The target is an ArsR family transcriptional regulator from Bacteria candidate phyla.

Target sequence: MSLAFKALSDPIRREILKKLKKRDLTPSELGLHFPISGPSLSHHLNILKTANLISADKQGQKIIYSLNTTVFYEILNNFLEGFK

Starting antibody Fv, numbered sequentially along each chain: VH: EVQLVESGAEVKKPGASVKVSCKASGYNFDDFGMHWVRQAPGQRLEWMGWIGDFAGYTKYSQKFQDRVTITRDTSASTAYMELSSLRSEDTAIYYCAREGLSGRPRRGYSDDDLFDYWGQGTLVTVSS VL: QSALTQPASVSGSPGQSITISCTGTSSDIGSLEYISWFQQHPGKAPKLMLYDASNRASGVSSRFSGSKSGNTASLTISGLQAEDEADYYCSSDKGGPKRVFGGGTKLTVL

Backbone model:
Amino acid sequence: MSLAFKALSDPIRREILKKLKKRDLTPSELGLHFPISGPSLSHHLNILKTANLISADKQGQKIIYSLNTTVFYEILNNFLEGFK
Amino acid sequence: EVQLVESGAEVKKPGASVKVSCKASGYNFDDFGMHWVRQAPGQRLEWMGWIGDFAGYTKYSQKFQDRVTITRDTSASTAYMELSSLRSEDTAIYYCAREGLSGRPRRGYSDDDLFDYWGQGTLVTVSS
Amino acid sequence: QSALTQPASVSGSPGQSITISCTGTSSDIGSLEYISWFQQHPGKAPKLMLYDASNRASGVSSRFSGSKSGNTASLTISGLQAEDEADYYCSSDKGGPKRVFGGGTKLTVL
């Protein structure tokens, strides 16, 4: 919960997750949409990956990120249950 | 079906402003960016700027950054481009274009989100 | 000038194949992985033909194909038809949410 809460606290990271809900994306594909540097994007992706919200799949020279859908909804459901 | 419908043609005098609207339908407007591109008669396509789906973030061409404002109203599914201090060389057709998404669609999702779609264009004529 | 360079015009006869090139000149246009191709008939809005260098948009004839090699992307039209006569633009969004257009190529069908 603490790692997940930290990961979800940033609006850029929430938008990254929204984009990965529908599409698997490389860092460069994600970066086209955000006014941040490559290192800054990598930092956000590492935070999301450490929280297990996203996975990296190396395909040749590319890294493709995907949403960990089961983990994502489990984290959201546990968070929402905290307010019931 | 994705559609972008732009406002009607306009005739303006030098020094005036014009605001072109682009009403979107057939997709989730909030999830996509919008480009504005113009084309003077007989000339090539010229990128003016973009508004993203994240926090109303905008980027402008260096050429236009002092005169262009791009906005959107998500509740009306409408994007806007306003160009001020018009000159005769601003006579052009102004297009909105939905940014196609990149990447690989997840299973159960495919196709239409990858495509760019263009409005029909708005002719703006600037003459004395 | 980090523009995409296209030939000003190409021509072909009905039934032949033609190729239109699109060359990036710098790191701005590096991989050309995200090149799109647009067709524009006179008085009409551009229409997406290809995206991501080689993928056809929905409803686009298989006569249209794309490829890339190094700093050059190519649009090939096989079985050339009169209705293919139009202007063709390549475009890239490398370098952030910014769209770079080539100068356009006028295709004439003779």
């Amino acid at each position: 919960m603490s790692l997940a809460f930290k990961a979800l606290s940033d609006p850029i990271r929430r938008e990254i997750l929204k984009k990965l809900k529908k599409r698997d994306l490389t860092p460069s594909e994600l970066g086209l949409h955000f006014p941040i540097s490559g290192p800054s994007l990598s930092h956000h992706l590492n935070i999301l990956k450490t929280a297990n919200l996203i996975s990296a799949d190396k395909q040749g020279q590319k890294i493709i990120y995907s949403l960990n859908t089961t983990v994502f909804y489990e984290i959201l459901n546990n968070f929402l249950e905290g307010f019931k | 079906e994705v559609q972008l419908v732009e406002s009607g043609a306009e005739v303006k005098k030098p020094g005036a402003s014009v605001k072109v609207s682009c009403k979107a339908s057939g997709y989730n407007f909030d999830d996509f960016g919008m480009h504005w591109v113009r084309q003077a008669p007989g000339q090539r396509l010229e990128w003016m700027g973009w508004i993203g789906d994240f926090a109303g973030y905008t980027k402008y061409s260096q050429k236009f950054q002092d005169r262009v404002t791009i906005t959107r109203d998500t509740s009306a599914s409408t994007a806007y481009m306003e160009l001020s201090s018009l000159r005769s060389e601003d006579t052009a057709i102004y297009y909105c274009a939905r940014e196609g998404l990149s990447g690989r669609p997840r299973r159960g999702y495919s196709d239409d989100d990858l495509f760019d779609y263009w409005g029909q264009g708005t002719l703006v004529t600037v003459s004395s | 000038q980090s523009a995409l360079t296209q030939p000003a015009s190409v021509s072909g006869s009905p039934g032949q194949s033609i190729t239109i090139s699109c060359t990036g000149t710098s790191s701005d246009i590096g991989s050309l992985e995200y090149i799109s191709w647009f067709q524009q008939h006179p008085g009409k809005a551009p229409k997406l033909m290809l995206y991501d260098a080689s993928n056809r948009a929905s409803g686009v004839s298989s006569r249209f194909s794309g490829s890339k090699s190094g700093n050059t992307a190519s649009l090939t039209i096989s079985g050339l038809q009169a209705e293919d006569e139009a202007d063709y633009y390549c475009s890239s969004d490398k370098g952030g949410p910014k769209r770079v257009f080539g100068g356009g190529t006028k295709l004439t069908v003779l």

All structures and effects described here are computational predictions, not measurements.

## Variant 1

VH D31W replaces an aspartate salt-bridged to target K18 and K22, and VH S102N replaces a serine that lies against target E29 and makes a backbone hydrogen bond to R23. The predicted effect is strongly negative. The binder can no longer be placed reliably; losing the salt bridges is a plausible cause, though either mutation could contribute.

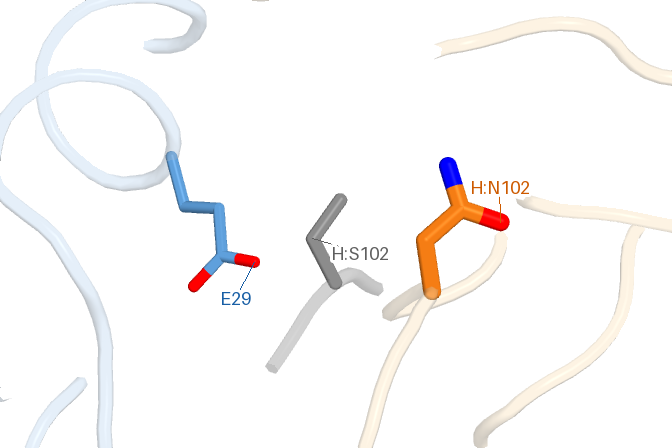
VH S102N near target E29, laid onto the reference pose, with the old side chain gray, the new one orange and the target blue. Each close-up shows one of several predicted models, with close polar atoms joined by dashes; the discussion ignores those that don't recur across predictions.

## Variant 2

VH E99D shortens a glutamate that grazes target H33, while VH S102D alters the serine beside target R23 and E29. Computed binding goes down. Neither aspartate holds a contact, and the pose shifts, breaking the backbone pairing of VH R104 with target D24. Repulsion between VH D102 and target E29 may be involved.

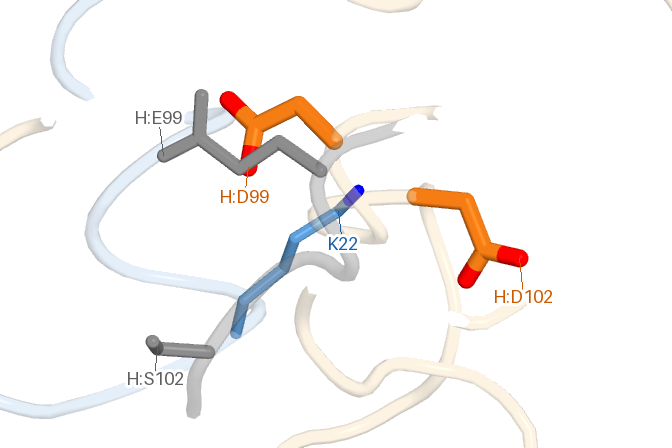
VH S102D and E99D with target K22, the old binder laid onto the new pose.

## Variant 3

VH E99Q neutralizes the glutamate near target H33, and VL S31G removes a side chain with no stable contact. The pair is predicted to be tolerated, but is not kept. VH Q99 hydrogen-bonds to the target L32 backbone and VH R104 gains a salt bridge to target E29, perhaps offset by VL Y34 losing its hydrogen bond to that glutamate.

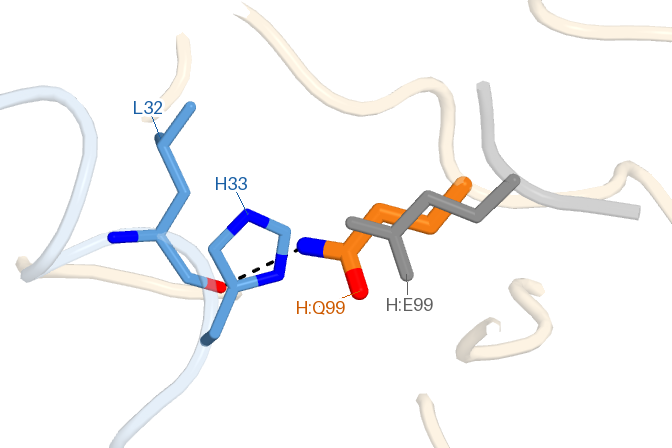
VH E99Q with target L32 and H33.

## Variant 4

VH Y57F and L101I alter residues resting on target P35 and R23, respectively. Computed binding falls sharply. No reliable pose emerges, and the contacts do not explain why such conservative changes cost so much.

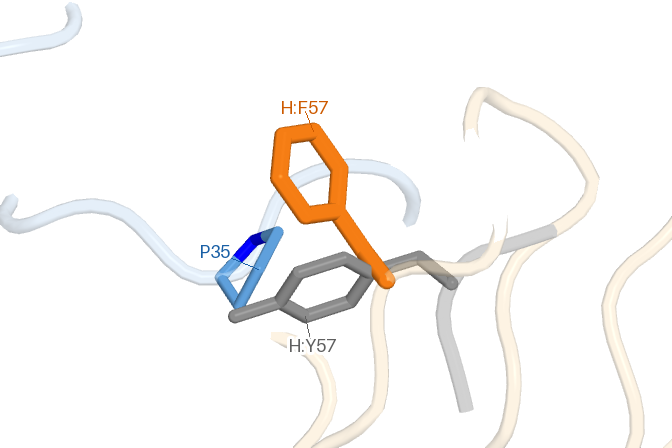
VH Y57F with target P35.

## Variant 5

VL Y34W enlarges a tyrosine that touches and hydrogen-bonds to target E29; VL G96R replaces a glycine just reaching target L32. This is predicted to be damaging. The arginine meets target L32, but the tryptophan holds no contact, possibly because its ring is too large for the site.

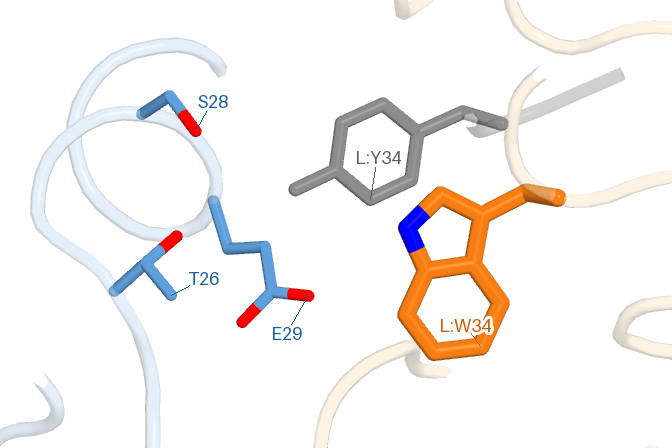
VL Y34W with target T26, S28 and E29.

## Variant 6

VH E99Q, near target H33, now accompanies VH S102R, beside target R23 and E29. The predicted effect is positive, and this becomes the reference. The arginine keeps the serine's contacts and extends to target L32, while VH R104 again pairs with target E29. A long, positive side chain plausibly suits this acidic and hydrophobic patch, although it is not tested alone.

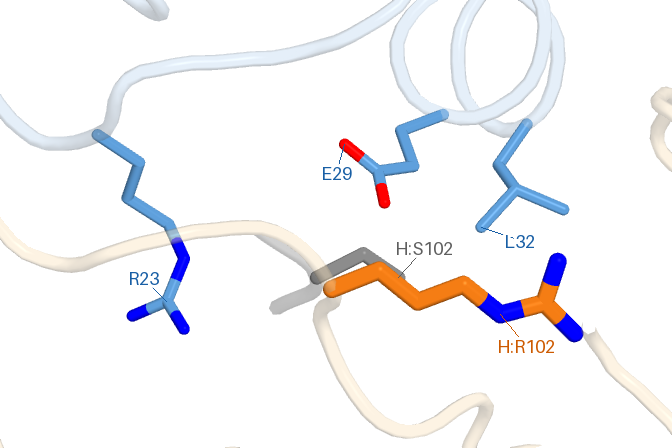
VH S102R with target R23, E29 and L32.

## Variant 7

VH G103N adds a side chain where the loop skims target R23, D24, L25 and E29, and VL Y34F removes the hydroxyl bonded to target E29. Computed binding goes down steeply. The asparagine bonds to target E29 and K62, but VH R102 and R104 lose their backbone bonds to target R23 and D24. The loop may need glycine to lie so close.

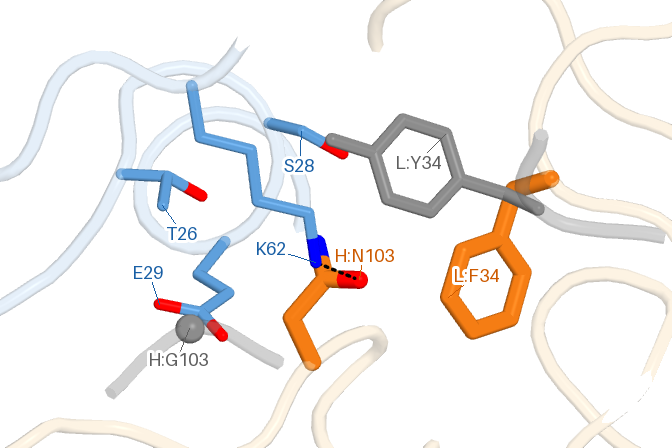
VH G103N and VL Y34F with target T26, S28, E29 and K62, the old binder laid onto the new pose.

## Variant 8

VL K94L replaces a lysine with no lasting contact, and VL G95P a glycine that brushes target S28 and G31. Computed binding goes up, and both enter the reference. The new proline sits against those residues, while the leucine only grazes target L32. VL P97 and VH Q99 also engage that target leucine, suggesting that a stiffer CDR-L3 seats better on the helix.

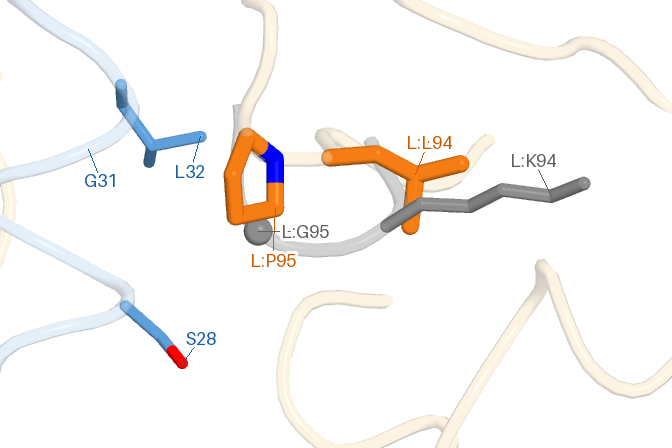
VL G95P and K94L with target S28, G31 and L32.

## Variant 9

VH P105E replaces a proline against target R23, and VL P97S one against target L32 and P35. Together they are predicted to be severely damaging. The glutamate hardly reaches target R23 despite its opposite charge, and VH L101 loses that contact. The serine bonds to the target backbone at L32 and F34, which probably cannot repay the lost packing and loop rigidity.

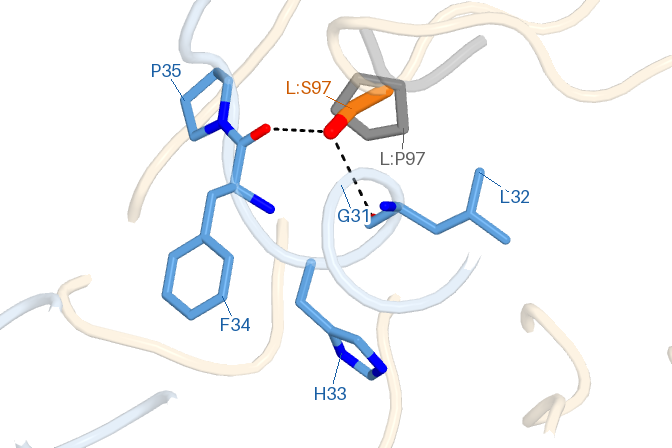
VL P97S with target G31 through P35.

## Variant 10

VH L101I reshapes the leucine on target R23, while VL E33P removes a salt bridge to target K62. Computed binding is essentially unchanged, and the reference stands. The isoleucine touches target R23 and H33, and VL Y34 picks up target S28 and L32, perhaps compensating for the bridge.

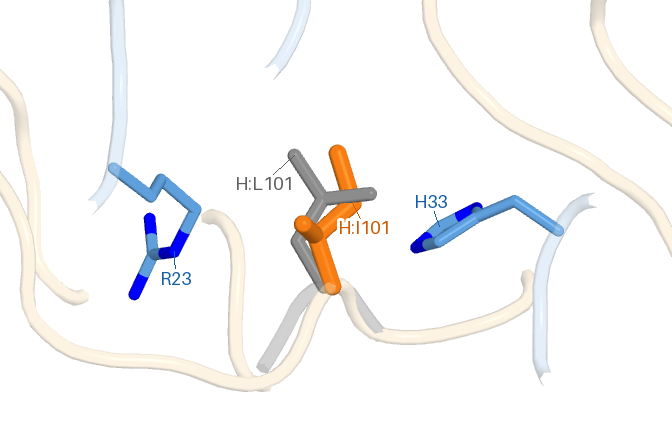
VH L101I with target R23 and H33.

## Variant 11

VH Y57W enlarges the ring on target P35, and VH Y109G deletes the ring on target K22. The predicted effect is neutral, so neither is kept. The tryptophan spreads across target I12, F34 and P35, whereas the glycine holds no contact. The gain and loss may cancel.

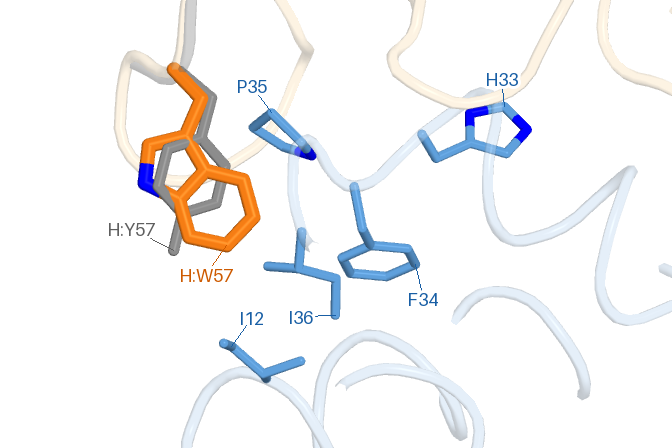
VH Y57W with target I12 and H33 through I36.

## Variant 12

VH Q99I removes an amide bonded to the target L32 backbone; VH R104H changes a residue whose main chain pairs with target D24. These are predicted to be tolerated, leaving the reference in place. The isoleucine loses contact, but the histidine preserves the pairing, presumably because that bond needs no particular side chain.

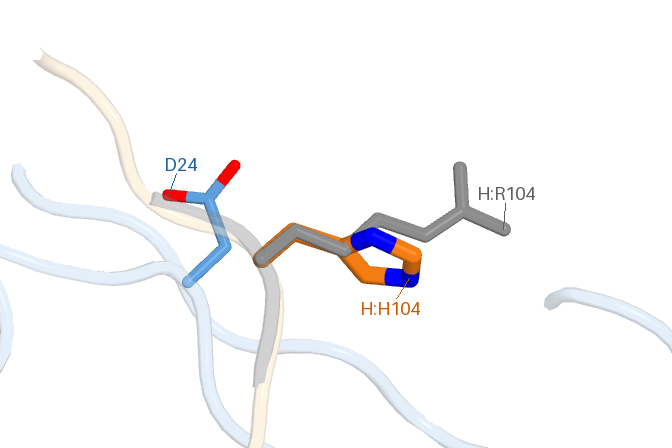
VH R104H with target D24.

## Variant 13

VH S110V changes a serine at the fringe of target R23, and VL Y34F removes the hydroxyl now bonded to target T26 and E29. The combination is predicted to be advantageous and becomes the reference. The valine makes no stable contact, the phenylalanine lies across target S28, E29 and L32, and VL E33 switches from target K62 to S28. The contrast with variant 7 may reflect the retained VH G103 or the altered CDR-L3.

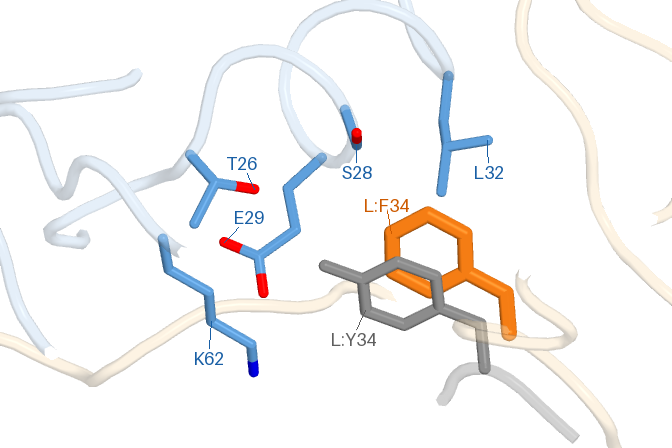
VL Y34F with target T26, S28, E29, L32 and K62.

## Variant 14

VL G96F adds a ring where glycine skirts target G31, F34 and P35, and VL P97L replaces the proline on target L32 and P35. The predicted effect is negative. Neither new residue settles on the target, and VH Q99 and R106 lose hydrogen bonds, suggesting that a reshaped CDR-L3 disturbs CDR-H3 too.

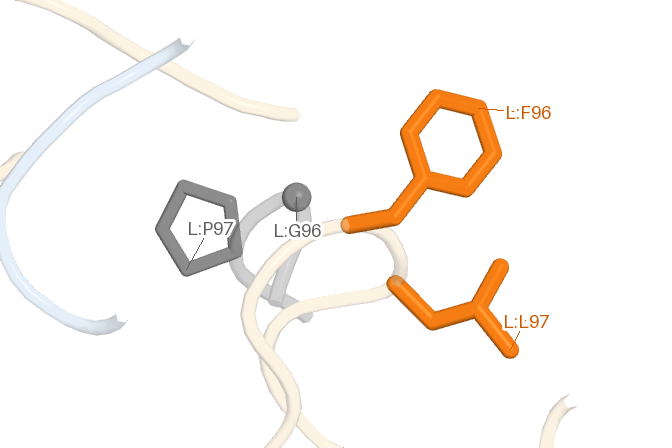
VL P97L and G96F, the old binder laid onto the new pose, with no target residue close enough to draw.

## Variant 15

VL D93L and L94T change neighbors that touch target L32, the second only lightly. Computed binding holds level, and the reference stays. Both contacts persist and VL G96 gains a backbone bond to target G31, possibly balanced by VL P97 leaving target P35.

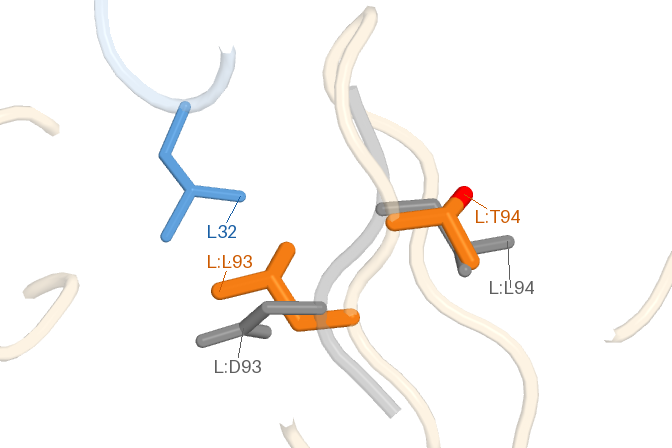
VL D93L and L94T with target L32.

## Variant 16

VL D93E and L94I revisit the same pair beside target L32. They are predicted to be tolerated and are not carried forward. The contacts shift much as in variant 15, so charge at VL 93 seems to matter little.

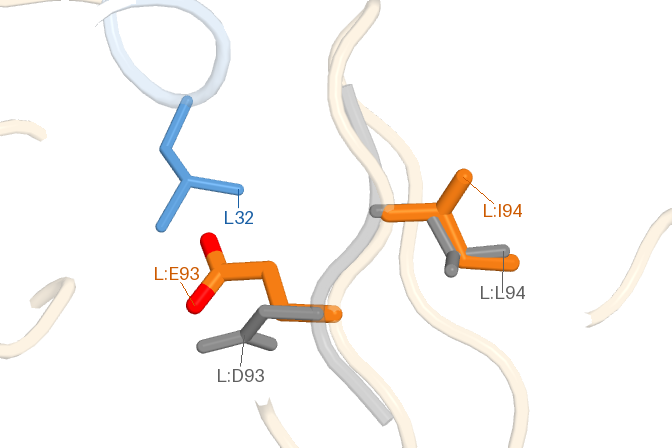
VL D93E and L94I with target L32.

## Variant 17

VH D53Q neutralizes an aspartate that bridges to target K19 but sits near the like-charged E15, and VH Y57R replaces the ring on target P35. Computed binding drops heavily, leaving no dependable pose. Losing the bridge and putting a charge on a hydrophobic patch probably outweigh any relief of repulsion.

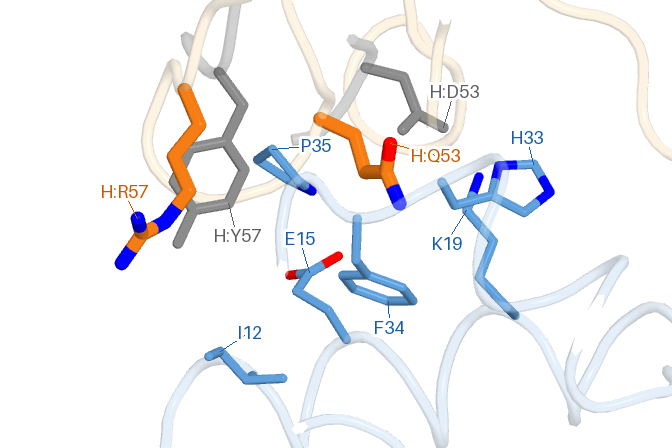
VH D53Q and Y57R with target I12, E15, K19, H33, F34 and P35.

## What the predictions favor

The best design is variant 13, with far better predicted binding than the start. It carries VH E99Q, S102R and S110V, and VL Y34F, K94L and G95P.

Final sequence: VH: EVQLVESGAEVKKPGASVKVSCKASGYNFDDFGMHWVRQAPGQRLEWMGWIGDFAGYTKYSQKFQDRVTITRDTSASTAYMELSSLRSEDTAIYYCARQGLRGRPRRGYVDDDLFDYWGQGTLVTVSS VL: QSALTQPASVSGSPGQSITISCTGTSSDIGSLEFISWFQQHPGKAPKLMLYDASNRASGVSSRFSGSKSGNTASLTISGLQAEDEADYYCSSDLPGPKRVFGGGTKLTVL

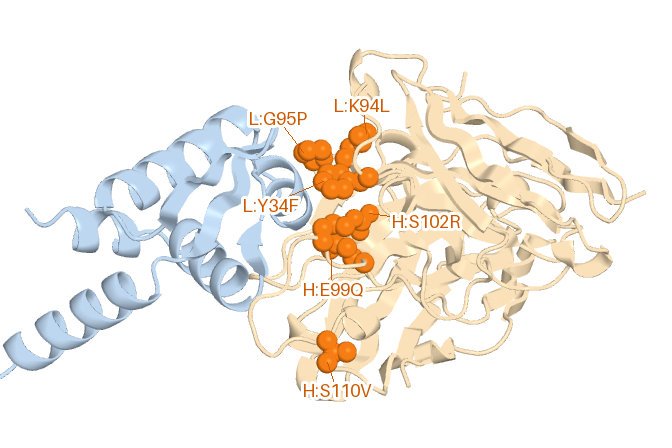
The final complex, with the target pale blue, the binder pale orange and the mutated side chains as orange spheres.

Because mutations come in pairs, preferences at single positions are inferences. The predictions favor acids at VH 31 and 53, facing target K22 and K19, and aromatic rings at VH 54 and 57, covering target P11, I12, F34 and P35. CDR-H3 follows target K22 through D24 with backbone bonds, while VH R106 pairs with target D24, and VH R102 and R104 meet target E29. On the helix from target S28 to L32, the favored surface is largely nonpolar: VL F34 and prolines at VL 95 and 97.

VL 93 and 94 accept some variety. The changes to avoid are those seen in variants predicted to be damaging: removing the VH 31 or 53 acid, placing aspartate or asparagine at VH 102, adding side chains at VH G103 or VL G96, putting tryptophan at VL 34, or replacing VH P105 or VL P97.